A cysteine sits in a short loop between helices of the nondiscriminating glutamyl-tRNA synthetase EARS2 (mitochondrial-like isoform X1) from Eurosta solidaginis. The surface around it is the target of a 115-residue nanobody. Every structure and binding outcome here is an in silico prediction, not a measurement.

Target, possibly a single domain of the enzyme: MLESPTNTQYLVRRVQAMIKQAYPKEQNLDLDDHHIENVLMWAAKRLTFLQDLTDSKLSFLWVRPNDFKLKYITHVFLEQMQSLIEHLACAQFTKDKLNGKLKKFADKNQLKFATFMKTLRSVLSGLKEGPGVAEMMNILSSEAVLQRLKSCINKQREQADQKQQRNNEI

Starting nanobody: EVQLVESGGGLVQAGESLRLSCAASGSTSSIQASGWYRQPPGKQREGVAAITRDGDTYYAESVKGRFAISKANAKNTVYLQMNSLRPEDTAVYYCKVLVNLKFYWGQGTQVTVSS

Numbering runs sequentially along each chain, not by an antibody scheme. The cysteine is target C90, and the nanobody's A50, T52 and Y58, all in CDR2, rest against it. Q32 in CDR1 and R53 in CDR2 meet target E86, while L101 and F103 in CDR3 lie against target I85 and A89, respectively. Each round makes one or more swaps in the baseline, the best design so far.

## Round 1: L101R

Binder L101 packs against target I85 and K150. Introduce L101R and the prediction is a decline in binding. The variant cannot be placed reliably on the target. Arginine probably suits neither neighbour, bringing a positive charge to a hydrophobic isoleucine and a lysine that is already positive.

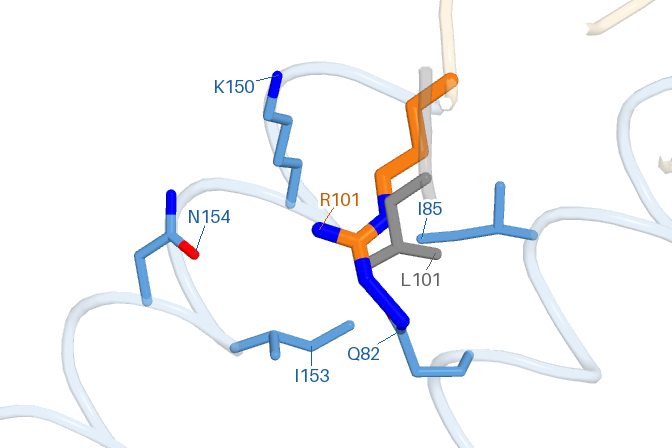
L101R near target I85 and K150, with the old side chain in gray, the new one in orange and target residues in blue. These views use one predicted model apiece and draw its polar contacts as dashes; a bond that most other predictions lack is treated as absent in the text.

## Round 2: T52W and D56L

In CDR2, T52 lies against target H87 and C90, while D56 only grazes H87. Checked in silico, T52W with D56L looks like a major downgrade. No dependable binding mode emerges. Tryptophan may be too large for the threonine's space, but the lost aspartate could also matter.

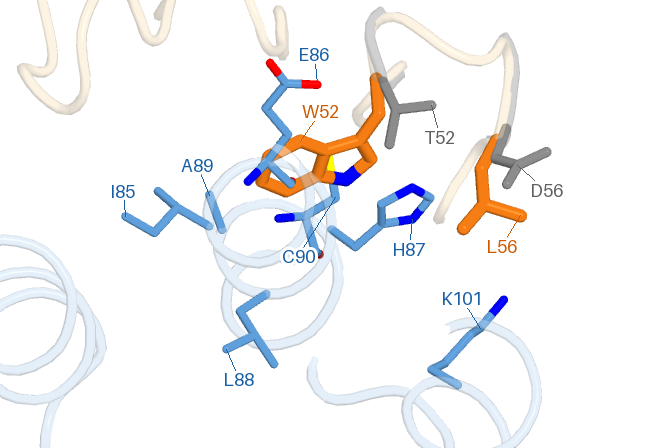
T52W and D56L laid onto the earlier design's pose, near target H87 and C90.

## Round 3: Y58Q and L101Q

Binder Y58 covers target C90, A91, D96 and K101, and binder L101 contacts target I85 and K150. With both swapped to glutamine, the computed outcome against the baseline is negative for binding. The pose is uncertain. Both swaps trade packing surface for a flexible amide, so either could be responsible.

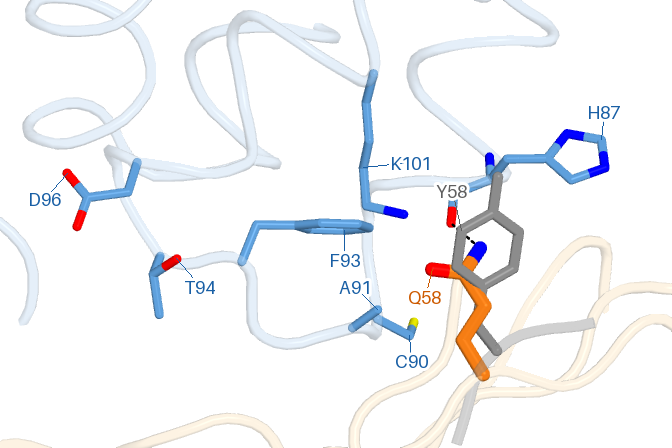
Y58Q near target C90, A91, D96 and K101.

## Round 4: R53L

Binder R53 packs against target E86 and forms a salt bridge with it. The R53L variant is predicted to be a weaker binder than the baseline. Its position on the target is unresolved. Leucine cannot pair with a carboxylate, so the missing salt bridge is the likely cause.

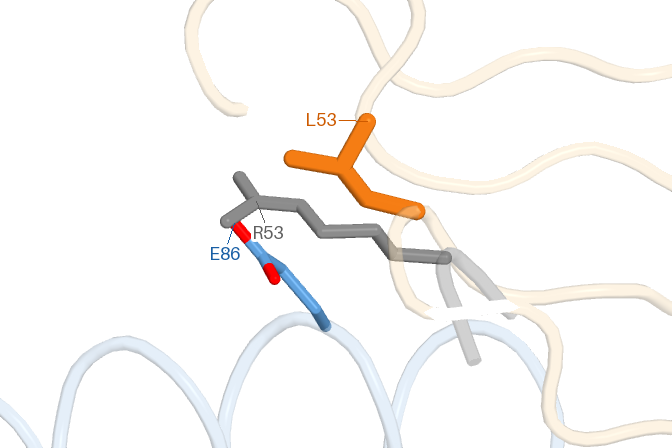
R53L beside target E86.

## Round 5: A33K and G35F

In CDR1, A33 brushes target E86 and C90, and G35 brushes target F93. Once A33K and G35F are introduced, the modelled interaction weakens sharply. No convincing complex forms. Tiny residues with little contact do not necessarily mark empty space, and either large replacement may crowd the interface or disturb the nanobody's fold.

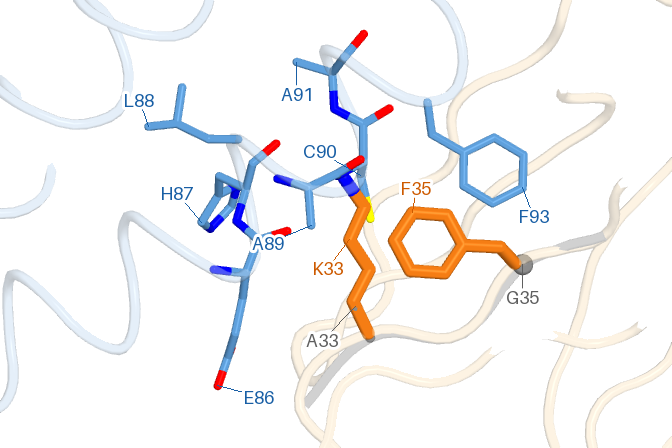
A33K and G35F laid onto the earlier design's pose, near target E86, C90 and F93.

## Round 6: L101H

Binder L101 still rests on target I85 and K150. Introduce L101H and predicted binding declines. The model finds no trustworthy placement. A flat, polar ring is presumably a poor substitute for leucine's branched hydrocarbon against this patch.

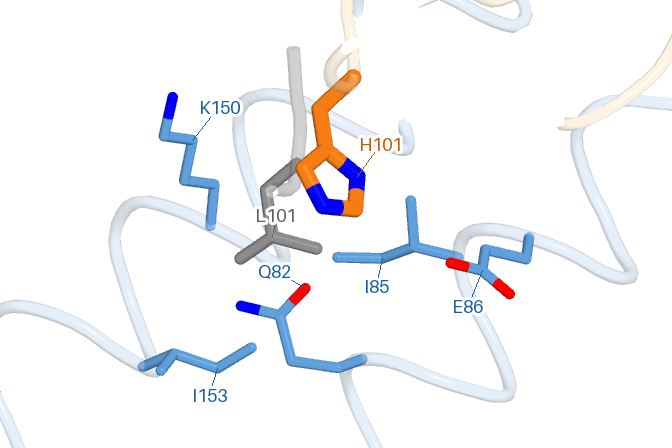
L101H near target I85 and K150.

## Round 7: Y58R

The ring of binder Y58 spans the target surface from C90 and A91 to D96 and K101. Y58R looks like a downgrade in silico. There is no reliable pose to inspect. Arginine could in principle pair with target D96, but it sacrifices the ring and may be repelled by target K101.

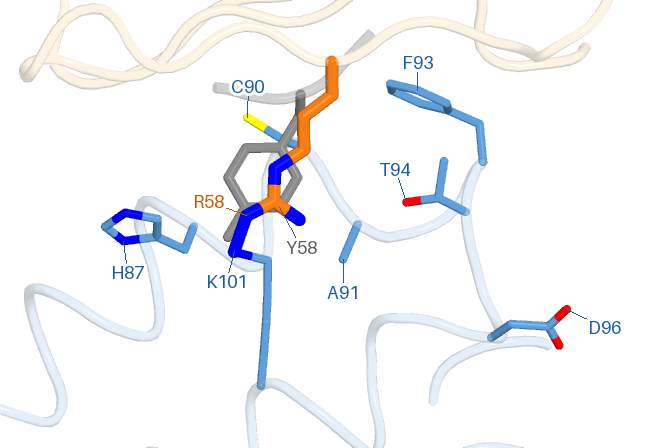
Y58R near target C90, A91, D96 and K101.

## Round 8: Y58N

The same tyrosine, with its contacts to target C90, A91, D96 and K101, now becomes asparagine. Against the baseline, Y58N computes as negative for binding. The docking is again ambiguous. A short, neutral amide seems to offer too little in return for the tyrosine's packing.

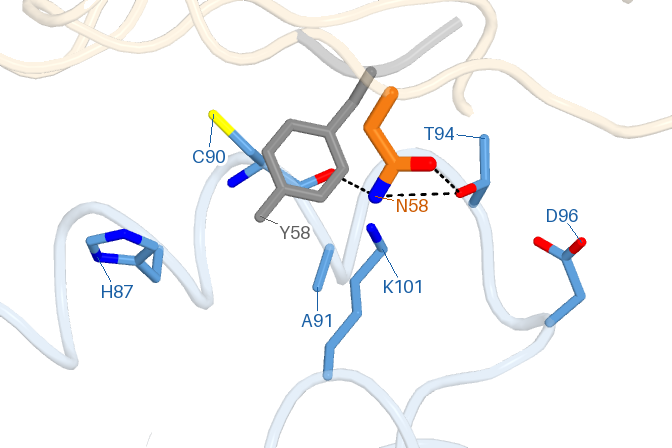
Y58N near target C90, A91, D96 and K101.

## Round 9: Y59M

Next along CDR2, Y59 makes only glancing contact with target T94 and D96. The Y59M variant is predicted to bind about as well as the baseline. Methionine still skims T94, and binder Y58 gains a hydrogen bond to target H87. This side chain appears peripheral, and the swap is not kept.

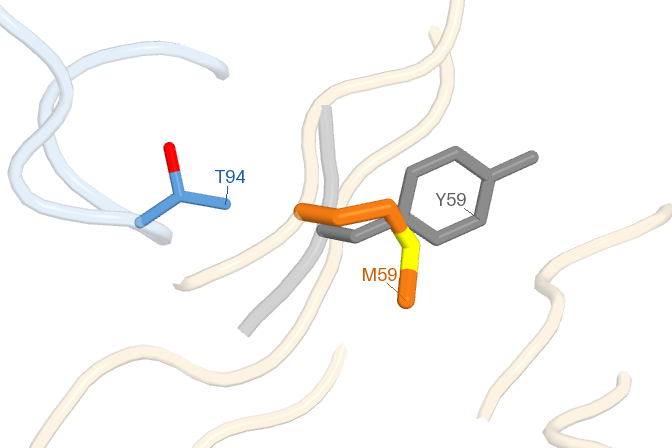
Y59M beside target T94.

## Round 10: D54R

Binder D54, in CDR2, has no steady contact with the target. Once D54R is introduced, the predicted interaction is essentially unaltered. Arginine reaches target S83 and E86 only lightly, without a salt bridge. Small gains and losses elsewhere seem to cancel: binder T52, for example, trades packing on target H87 for E86. The starting design remains the baseline.

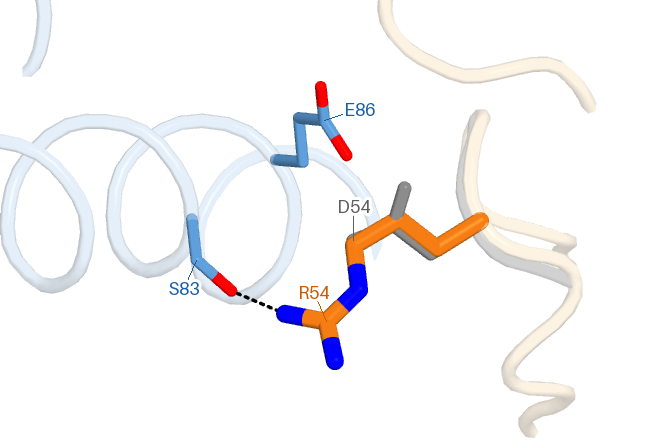
D54R near target S83 and E86, with the old binder laid onto the new pose.

## Round 11: Y58D

Binder Y58 still packs against target C90, A91, D96 and K101. Introduce Y58D and the prediction is a large improvement in binding, making this the new baseline.

The pose shifts. The aspartate forms salt bridges with target K97 and K101, packs against K101, and hydrogen-bonds to the backbone of target Q92. Binder Q32 gains a hydrogen bond to target E86, and the backbone of binder Y59 gains one to target K97. In exchange, binder Y37 and A50 leave target F93, and binder T52 leaves C90.

The comparison with asparagine is instructive, because the two side chains are nearly the same size and shape. Together with the arginine result, it suggests that negative charge facing the target's lysines is what repays the loss of the ring.

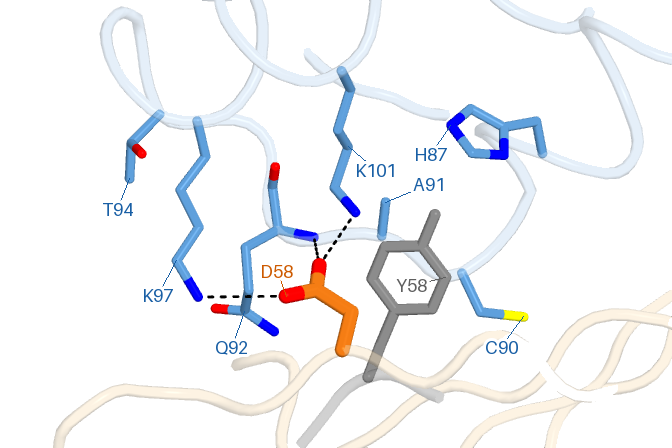
Y58D near target Q92, K97 and K101.

## Round 12: L101I

In the new baseline, binder L101 packs against target Q82, I85 and K150, and its backbone hydrogen-bonds to K150. Checked in silico, L101I looks like a severe downgrade.

Isoleucine keeps I85 and K150 and reaches target L146 and Q147, but loses Q82 and the backbone bond. Farther away, the Q32 hydrogen bond to target E86 and the D58 bond to target Q92 disappear. Binder D54 loses the baseline's salt bridge with target K108 and sits near the like-charged E86. Branching closer to the backbone may reseat the nanobody. Given the earlier swaps here, the site seems to need leucine's shape as well as its hydrophobicity.

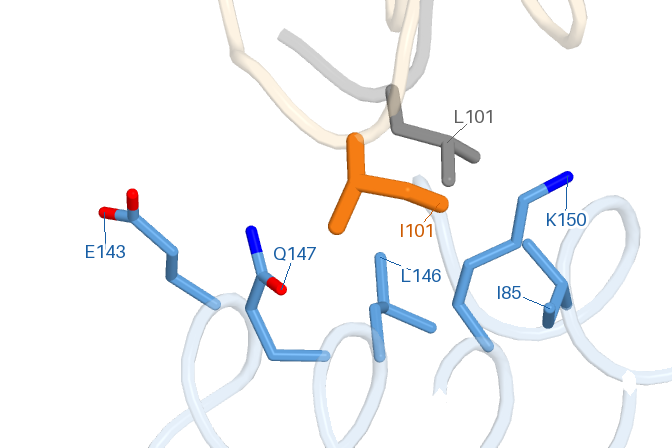
L101I near target I85, L146, Q147 and K150, with the old binder laid onto the new pose.

## Round 13: Q32R and T52I

Binder Q32 packs against target E86 and hydrogen-bonds to it, while T52 now only grazes target E86 and H87. The computed outcome of Q32R with T52I is negative for binding. Yet arginine forms a salt bridge with E86, and isoleucine packs against H87. Binder K64 does come near the like-charged target K97, but the contacts do not clearly explain the decline or implicate either swap.

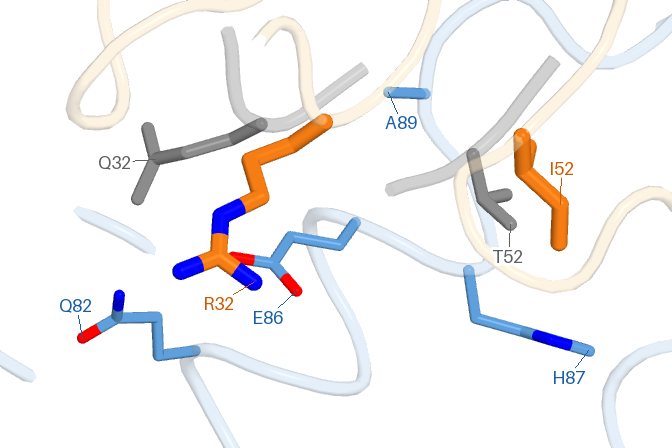
Q32R and T52I near target E86 and H87.

## Round 14: K96L

Binder K96, at the base of CDR3, lightly touches target A89, C90 and S142. The K96L variant is predicted to be a much weaker binder than the baseline. Leucine packs against C90, and binder K64 again approaches target K97. The lysine's sparse contacts may understate its role, since its amino group can engage polar atoms that leucine cannot.

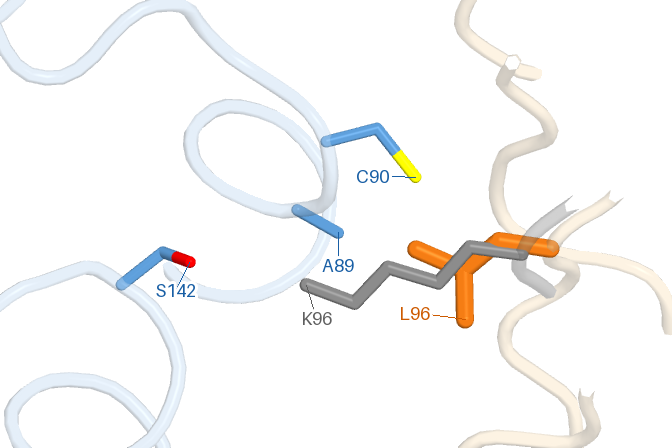
K96L near target A89, C90 and S142.

## Round 15: K96M

The same lysine, just within reach of target A89, C90 and S142, now becomes methionine. Once K96M is introduced, the modelled interaction weakens greatly, and no well-defined pose remains. Methionine is long and unbranched like lysine, so this result and the last both point to the charged tip as the important feature.

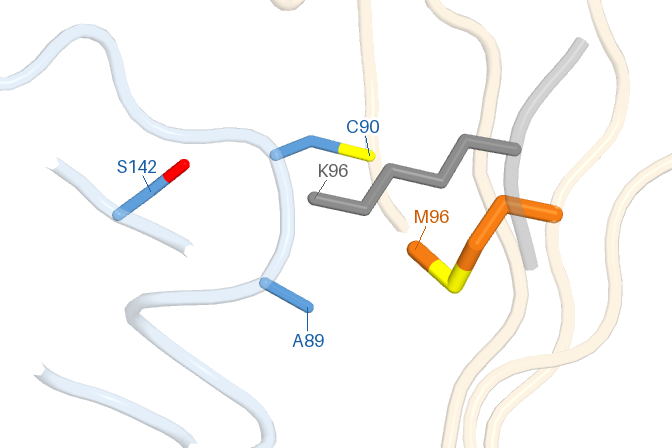
K96M near target A89, C90 and S142.

## Round 16: D56E and F103V

Binder D56 makes marginal contact with target H87 and K108, and F103 packs against target A89 and L146. Introduce D56E with F103V and predicted binding improves, so both are carried forward.

The longer glutamate forms a salt bridge with target K104, while valine merely brushes L146. Binder Y37 and K96 gain hydrogen bonds to the backbones of target C90 and A89, respectively, and binder L98 packs against target I85. D58 gives up its bond to target Q92 and its packing on target K101. Extra reach at 56 or reduced bulk at 103 could drive the gain, as neither swap is tested alone.

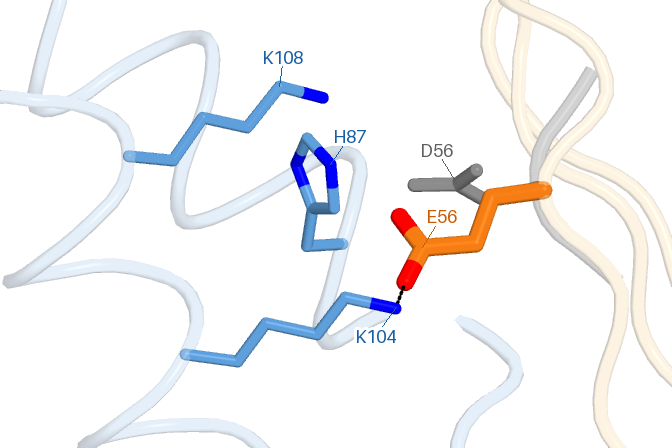
D56E near target H87, K104 and K108.

## The resulting design

The best design carries D56E, Y58D and F103V. It is predicted to bind far better than the start, although confidence in its modelled interface is only moderate.

Final nanobody: EVQLVESGGGLVQAGESLRLSCAASGSTSSIQASGWYRQPPGKQREGVAAITRDGETDYAESVKGRFAISKANAKNTVYLQMNSLRPEDTAVYYCKVLVNLKVYWGQGTQVTVSS

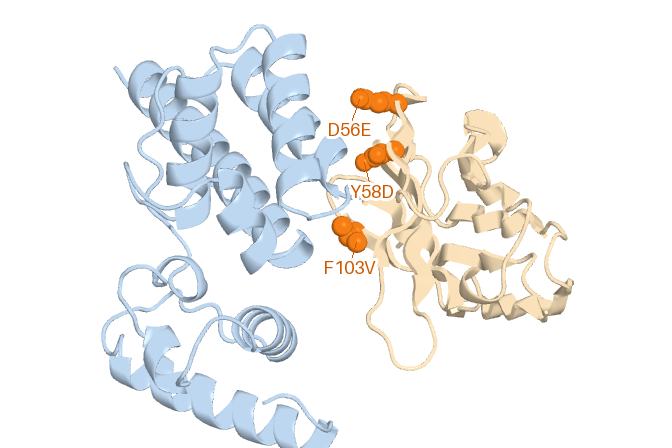
The final complex, with the target in pale blue, the binder in pale orange and the side chains that differ from the start as orange spheres.

The predictions favor an acidic CDR2 facing the target's lysines. In the final model, binder D54 pairs with target K108, E56 with K104, and D58 with K97. The evidence is clearest at position 58, where aspartate far outperforms tyrosine, while asparagine and arginine fall short. Target E86 calls for the opposite chemistry, supplied by a salt bridge from binder R53 and a hydrogen bond from Q32.

In CDR3, the predictions favor leucine at 101, against target Q82, I85 and K150, with binder L98 packing nearby. They also favor lysine at 96, which ends up hydrogen-bonded to target S142 and the backbone of A89. Binder A50 packs against target C90, and T52 against H87.

The swaps to avoid are hydrophobic replacements for binder R53 or K96, and polar residues or isoleucine at 101. Added bulk at positions 33, 35 and 52 is also suspect, though it is tested only in combined swaps.